# Shaping a minibinder against a Methylocystaceae aldolase

The target is a protein from Methylocystaceae annotated as an aldolase, and the sequence used here may be just one domain of it.

Target sequence: MFETRERAEEAKYVHQRDVAFHVRALRDRMFGRWAARLMGMRNEAVEHYARYLAVSDIDGDDGQLIMVVRENLADFGVVGHRASEGRLRRKLERFHDIARTHLGATP

The site is a mostly helical surface that includes the target's H48, Y49, Y52 and F76, bordered by loop residues G40 to R42, I58 and D59. A 66-residue minibinder faces it with its second and third helices.

Starting binder sequence: SLEEIFDKAAELVKSYKSSPKADEDIQKVLLMILSKMRKIAEAKGPKSRKRLERLLEFLISVIESS

The predicted pose of the binder on its target:
Amino acid sequence: MFETRERAEEAKYVHQRDVAFHVRALRDRMFGRWAARLMGMRNEAVEHYARYLAVSDIDGDDGQLIMVVRENLADFGVVGHRASEGRLRRKLERFHDIARTHLGATP
Amino acid sequence: SLEEIFDKAAELVKSYKSSPKADEDIQKVLLMILSKMRKIAEAKGPKSRKRLERLLEFLISVIESS
Repeated sequence: MFETRERAEEAKYVHQRDVAFHVRALRDRMFGRWAARLMGMRNEAVEHYARYLAVSDIDGDDGQLIMVVRENLADFGVVGHRASEGRLRRKLERFHDIARTHLGATP
Repeated sequence: SLEEIFDKAAELVKSYKSSPKADEDIQKVLLMILSKMRKIAEAKGPKSRKRLERLLEFLISVIESS
């Protein structure tokens, strides 16, 4: 009937970790779609790039994620201020906030 | 082997590029995936096999959904 206090806390911890994982995955997909469109991709290729980026972010290292996207942008001729580390980091943070709100990650 | 997984991916991308329905943007995505797979195979890390298998499955799904 009642879970023990220890089991209830374990369940809450697992749930919170799962939400954080899904927030990051959704954030990465939104960031990837934005970057793909900046690269000039259209149609289903945009979603494929976004899925690729999310699948590739295994370690959750935002610095590495930004570096990958900057390299891909450069391959498509998108360089300079349009692809600066600062701009990409601010975009990633904005998408993180949006993903958190979308998945109901409010207290 | 890691090389076998990579060679299979490279063959699939080559086959896709030869297809009359090949899309230019999809080709670029496939080439990006293949480039990542090459780096993982060359690194020969403890997780390289699982990462390559996951990326191969993803690469196949991109081709099949096209």

All structures and binding changes here come from a prediction model and its scoring of the interface, with nothing measured in the lab. Each mutant carries one or more swaps in the binder and is compared with the working design, the best one up to that point.

## Helix 2 and its neighbors on helix 3

What happens when I33T puts a smaller, more polar side chain on helix 2? The swap is predicted to boost binding greatly, and it enters the working design. Threonine rests against the target's Y52 as isoleucine did, and the binder's M32 now reaches that ring too. Trimming one side chain may let its neighbor settle closer.

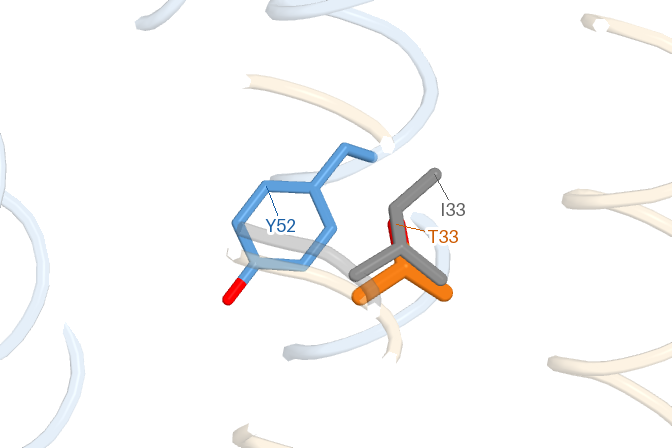
The I33T swap beside the target's Y52, with the old side chain in gray, the new one in orange and target residues in blue. These views use one predicted model apiece and draw its polar contacts as dashes; the description keeps to bonds found in a majority of the models.

How does D25L/K28D/L55S fare? It is far inferior by the score and is dropped. The binder's D25 lay against the target's M41 and A45, K28 against F76, and L55 against V55. The mutant cannot be placed reliably on the target, so there are no new contacts to compare and no single swap to blame.

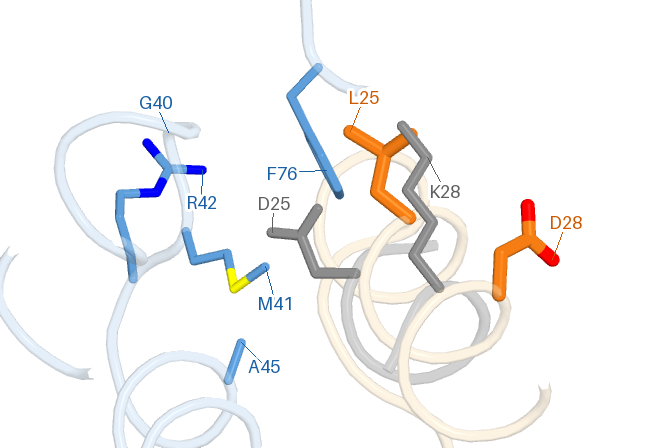
D25L and K28D with the target's G40, M41, R42, A45 and F76.

What does shortening a helix 2 lysine with K36A do? Predicted binding is much weaker, so the lysine stays. It only grazed the target's Y52 and S56, and alanine still brushes Y52. Salt bridges even appear from the binder's K39 and K47 to the target's E71 and D59, respectively. These contacts do not explain the loss.

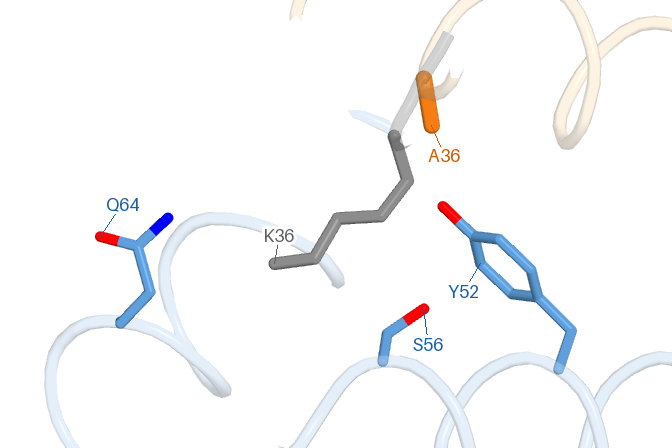
K36A with the target's Y52, S56 and Q64.

And if the changes are D25Q/K28D/R54L? This mutant is superior by the score, and all three swaps are carried forward. Q25 keeps the contact with the target's M41 and hydrogen-bonds to the backbone of G40 and R42, a job suited to glutamine's long, amide-tipped side chain. D28 still meets the target's F76, while L54 lies against I58, which arginine only skimmed.

Elsewhere, the binder's K47 pairs with the target's D59, and its I26 loses touch with A45. The hydrogen bonds and the new hydrophobic contact are both plausible sources of the gain, but no swap is tested alone.

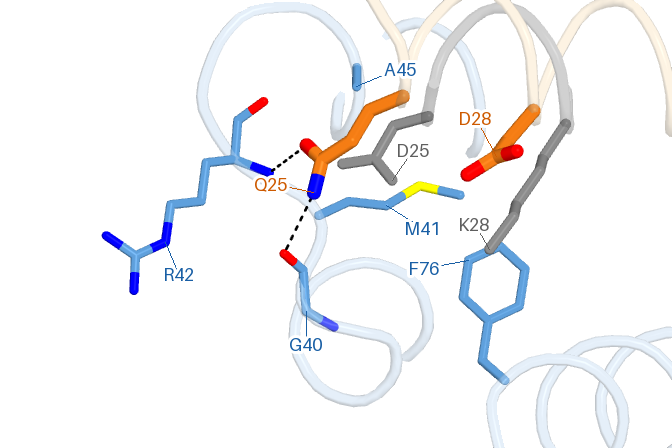
D25Q and K28D with the target's G40, M41, R42, A45 and F76.

## Helix 3 and the target's H48 to I58

Does D28E/F58L/V62I shift the balance? Predicted binding is about the same, and the working design stands. E28 still meets the target's F76, and I62 its H48. L58 keeps phenylalanine's contacts with the target's R51 and Y52 and adds V55, while the binder's S65 loses its hydrogen bond to H48. These modest changes seem to be tolerated or to cancel out.

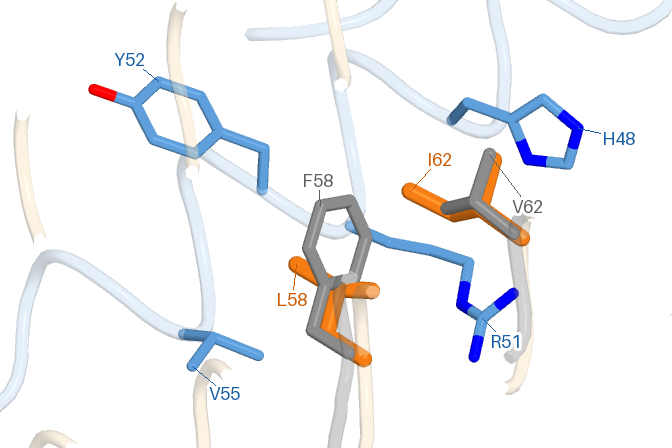
F58L and V62I with the target's H48, R51, Y52 and V55.

What comes of removing a binder charge with R51M? The score hardly moves, and the swap is not kept. Methionine leans on the target's I58 just as arginine did, and the binder's K36 draws closer to the target's Y52 and S56. The contact at binder position 51 probably depends more on a long side chain than on its charge.

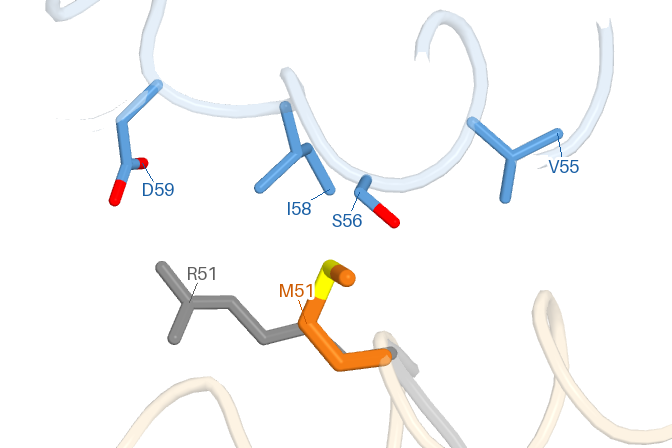
R51M with the target's V55, S56, I58 and D59.

How does an aromatic ring do near the end of helix 3, in V62Y? It is predicted to diminish binding sharply, so valine remains. Valine sat against the target's H48, but with tyrosine the model finds no dependable binding arrangement. Since isoleucine appeared acceptable here, the likely trouble is a ring too large for the space.

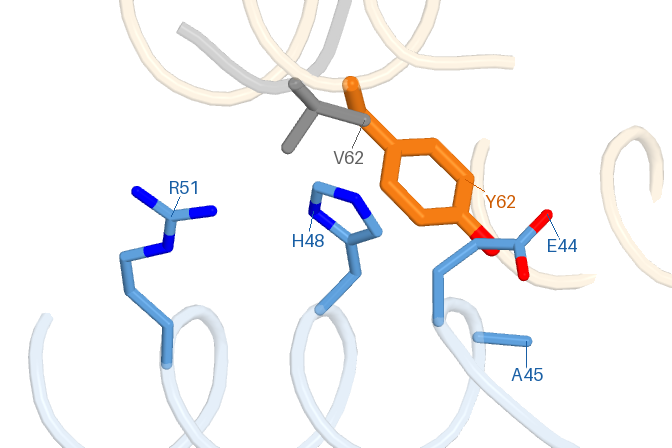
V62Y with the target's E44, A45, H48 and R51.

## Helix 2 and the target's M41, Y49 and F76

What is the effect of Q25M/D28M/K36Q? Predicted binding is far weaker, and the mutant is set aside. M25 still touches the target's M41, but its side chain cannot make glutamine's hydrogen bonds to the G40 and R42 backbone. M28 stays on the target's F76, and Q36 lightly brushes Y52 and V68. The lost hydrogen bonds may matter, though replacing the binder's K36 was also costly before.

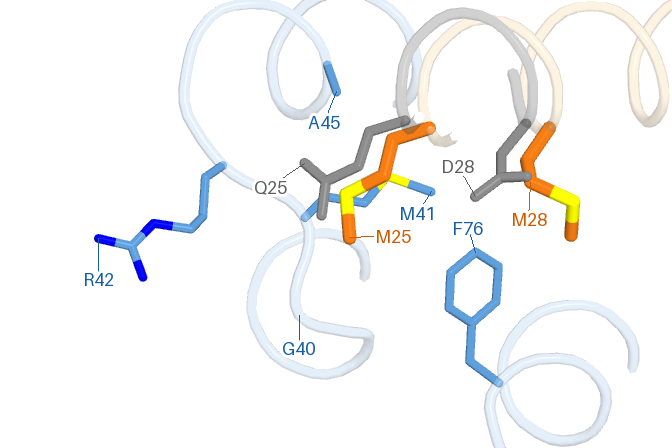
Q25M and D28M with the target's G40, M41, R42, A45 and F76.

Where does D28E/M32R/L54I land? It is far inferior by the score and goes no further. The binder's M32 nestled among the target's Y49, N72 and F76, with D28 also on F76 and L54 on I58, but the mutant has no trustworthy placement. D28E appeared in a neutral mutant, so suspicion falls more on arginine's charge in a largely aromatic patch, although L54I cannot be cleared.

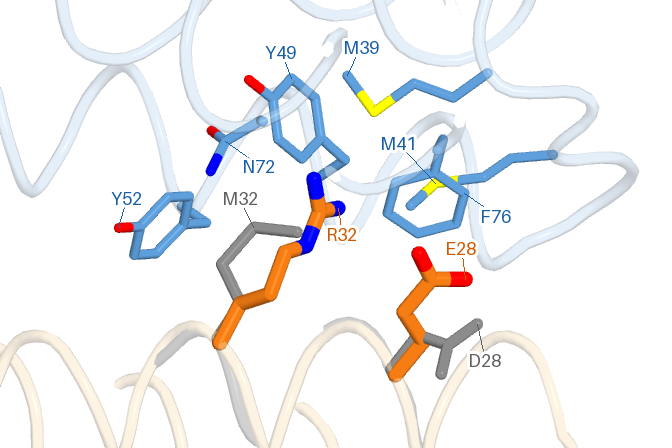
M32R and D28E, laid onto the earlier design's pose, with the target's M39, M41, Y49, Y52, N72 and F76.

What about M32I on its own? Predicted binding is stronger, and isoleucine joins the working design. It gives up methionine's contact with the target's N72 and touches three aromatic rings, Y49, Y52 and F76. The binder's K36 and L55 also close in on Y52, and its I26 regains the target's A45. A compact, branched hydrophobe apparently seats the helices more snugly.

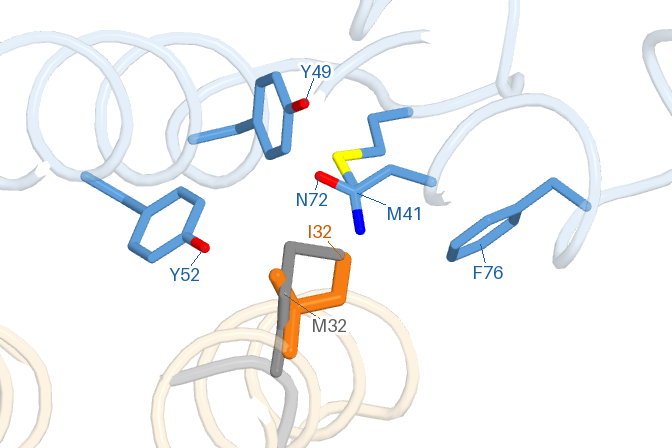
M32I with the target's M41, Y49, Y52, N72 and F76.

## Both helices around the target's Y52

How does helix 3 respond to K47M/F58W/V62I? The combination is predicted to diminish binding greatly and is rejected. M47 loses lysine's salt bridge to the target's D59, while I62 stays on H48. W58 adds the target's H48 to its contacts with R51 and Y52, and the binder's Q25 gains A45, but its L55 comes away from Y52 and V55. Tryptophan's bulk may prop the helix off the surface, though it is not tested alone.

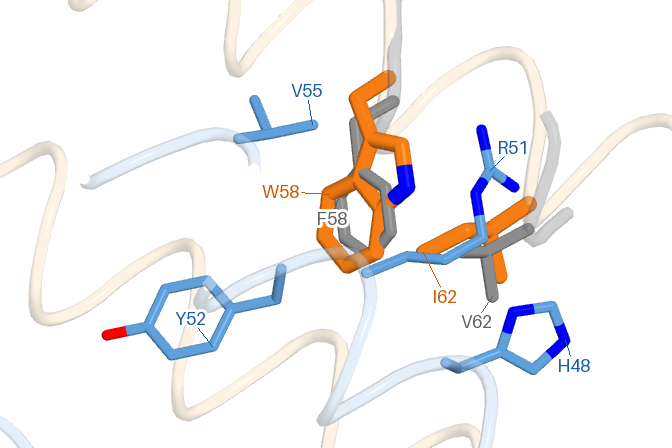
F58W and V62I with the target's H48, R51, Y52 and V55.

What follows from I32E/R51K/L54Q? Predicted binding is much weaker, and none of the swaps is kept. The binder's I32 sat among the target's aromatic rings, and its R51 and L54 flanked the target's I58. Now no convincing complex forms in the model. Burying glutamate's charge is a likely cost, and the polar Q54 may add to it.

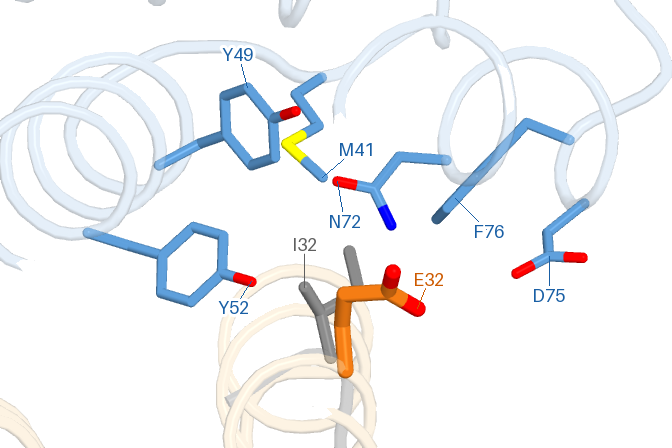
I32E, laid onto the earlier design's pose, with the target's M41, Y49, Y52, N72, D75 and F76.

What do the three larger side chains of V29I/K36W/F58W bring? The mutant is far inferior by the score, leaving the working design unchanged. I29 trades the target's H48 for A45, W36 leaves Y52 for M67 and V68, and W58 adds V55. The binder's Q25 gains A45, while its I32 loses the target's Y49. Together, the larger residues seem to disturb the central fit.

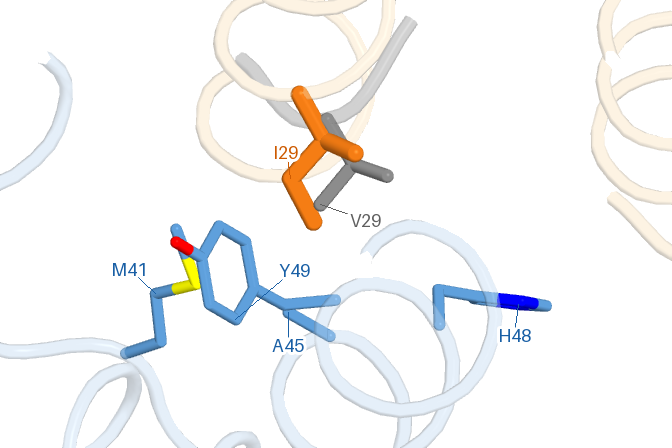
V29I with the target's M41, A45, H48 and Y49.

How does D28E/I32V/K39Y compare? It is predicted to diminish binding and is not adopted. E28 holds on to the target's F76, but V32, one carbon shorter than isoleucine, keeps Y52 and loses Y49 and F76. Y39 gives up lysine's salt bridge to the target's E71 and finds no lasting partner. Either loss could account for the result.

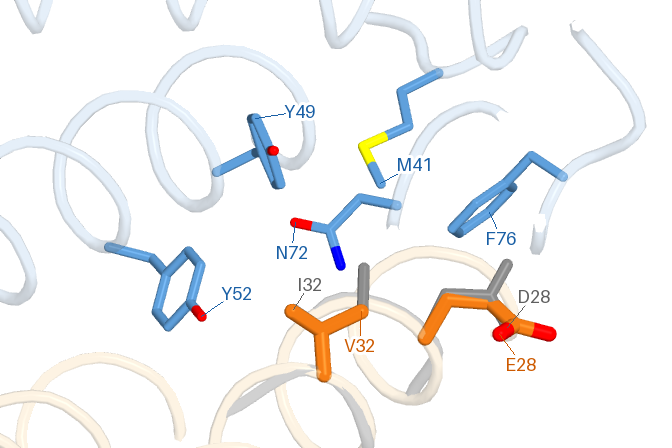
I32V and D28E with the target's M41, Y49, Y52, N72 and F76.

And the single swap I32A? Predicted binding is far weaker, so isoleucine stays. Where it touched three target rings, alanine only grazes Y52 and N72, and the binder's L55 also slips off Y52. This isolated change suggests that position 32 needs enough hydrophobic bulk to fill the aromatic patch.

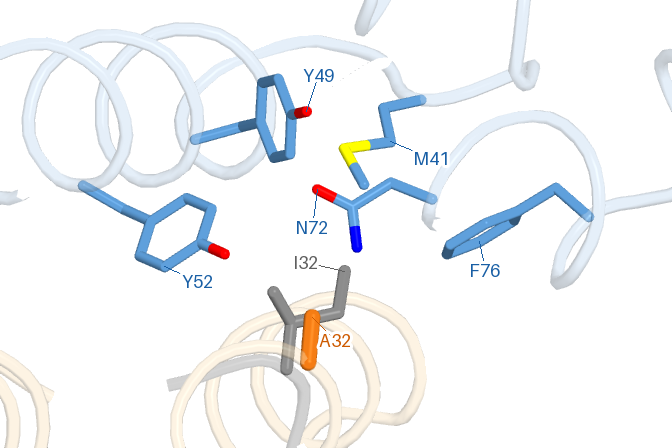
I32A with the target's M41, Y49, Y52, N72 and F76.

## The two ends of helix 3

Does E64A make a difference? The mutant is about level by the score, and glutamate is retained. Neither side chain makes a persistent contact with the target, which probably explains the lack of effect.

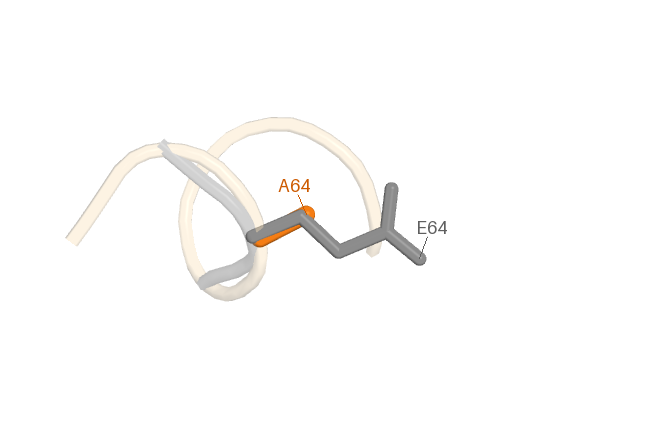
E64A, with no target residue close enough to be drawn.

What does K47Y do at the other end? Predicted binding is essentially unchanged, and the working design keeps lysine. Tyrosine loses the salt bridge to the target's D59 and forms no stable replacement. That peripheral ion pair seems to add little, which also points toward F58W as the costly swap in K47M/F58W/V62I.

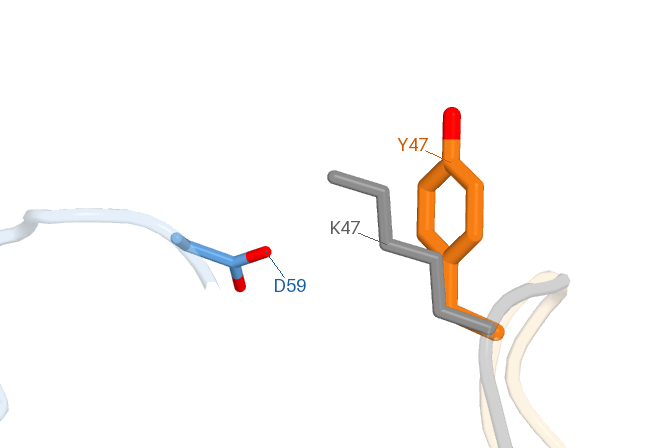
K47Y with the target's D59.

## What this target wants

The best design overall carries D25Q/K28D/M32I/I33T/R54L. It is far superior to the start by the score, and its interface is modelled with confidence.

Final binder sequence: SLEEIFDKAAELVKSYKSSPKADEQIQDVLLITLSKMRKIAEAKGPKSRKRLELLLEFLISVIESS

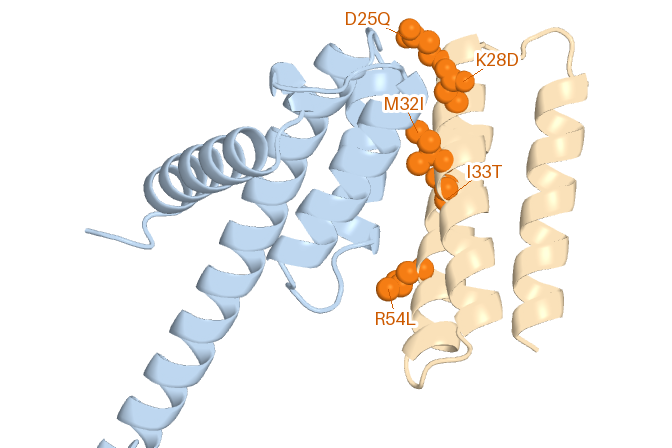
The final complex, with the target in pale blue, the binder in pale orange and side chains that differ from the start as orange spheres.

The predictions favor a close fit around the target's Y49, Y52 and F76. The clearest preferences are a medium, branched hydrophobe, isoleucine, at binder position 32 and a small threonine at 33. Lysine is favored at 36, for reasons the contacts leave unclear. The binder's I26 and V29 extend this surface toward the target's H48.

At the edges, the predictions favor a glutamine at binder position 25 to hydrogen-bond with the target's loop backbone, an acidic residue at 28 beside F76, and leucine at 54 against I58, though these are supported only as a group. Along helix 3, moderate hydrophobes suit binder positions 55, 58 and 62, while 47, 51 and 64 each tolerate the single swap tried.

The predictions argue against alanine at binder position 32 or 36 and tyrosine at 62. With less certainty, because the swaps came in combinations, they also disfavor a charge at 32, tryptophan at 58 and a nonpolar residue at 25.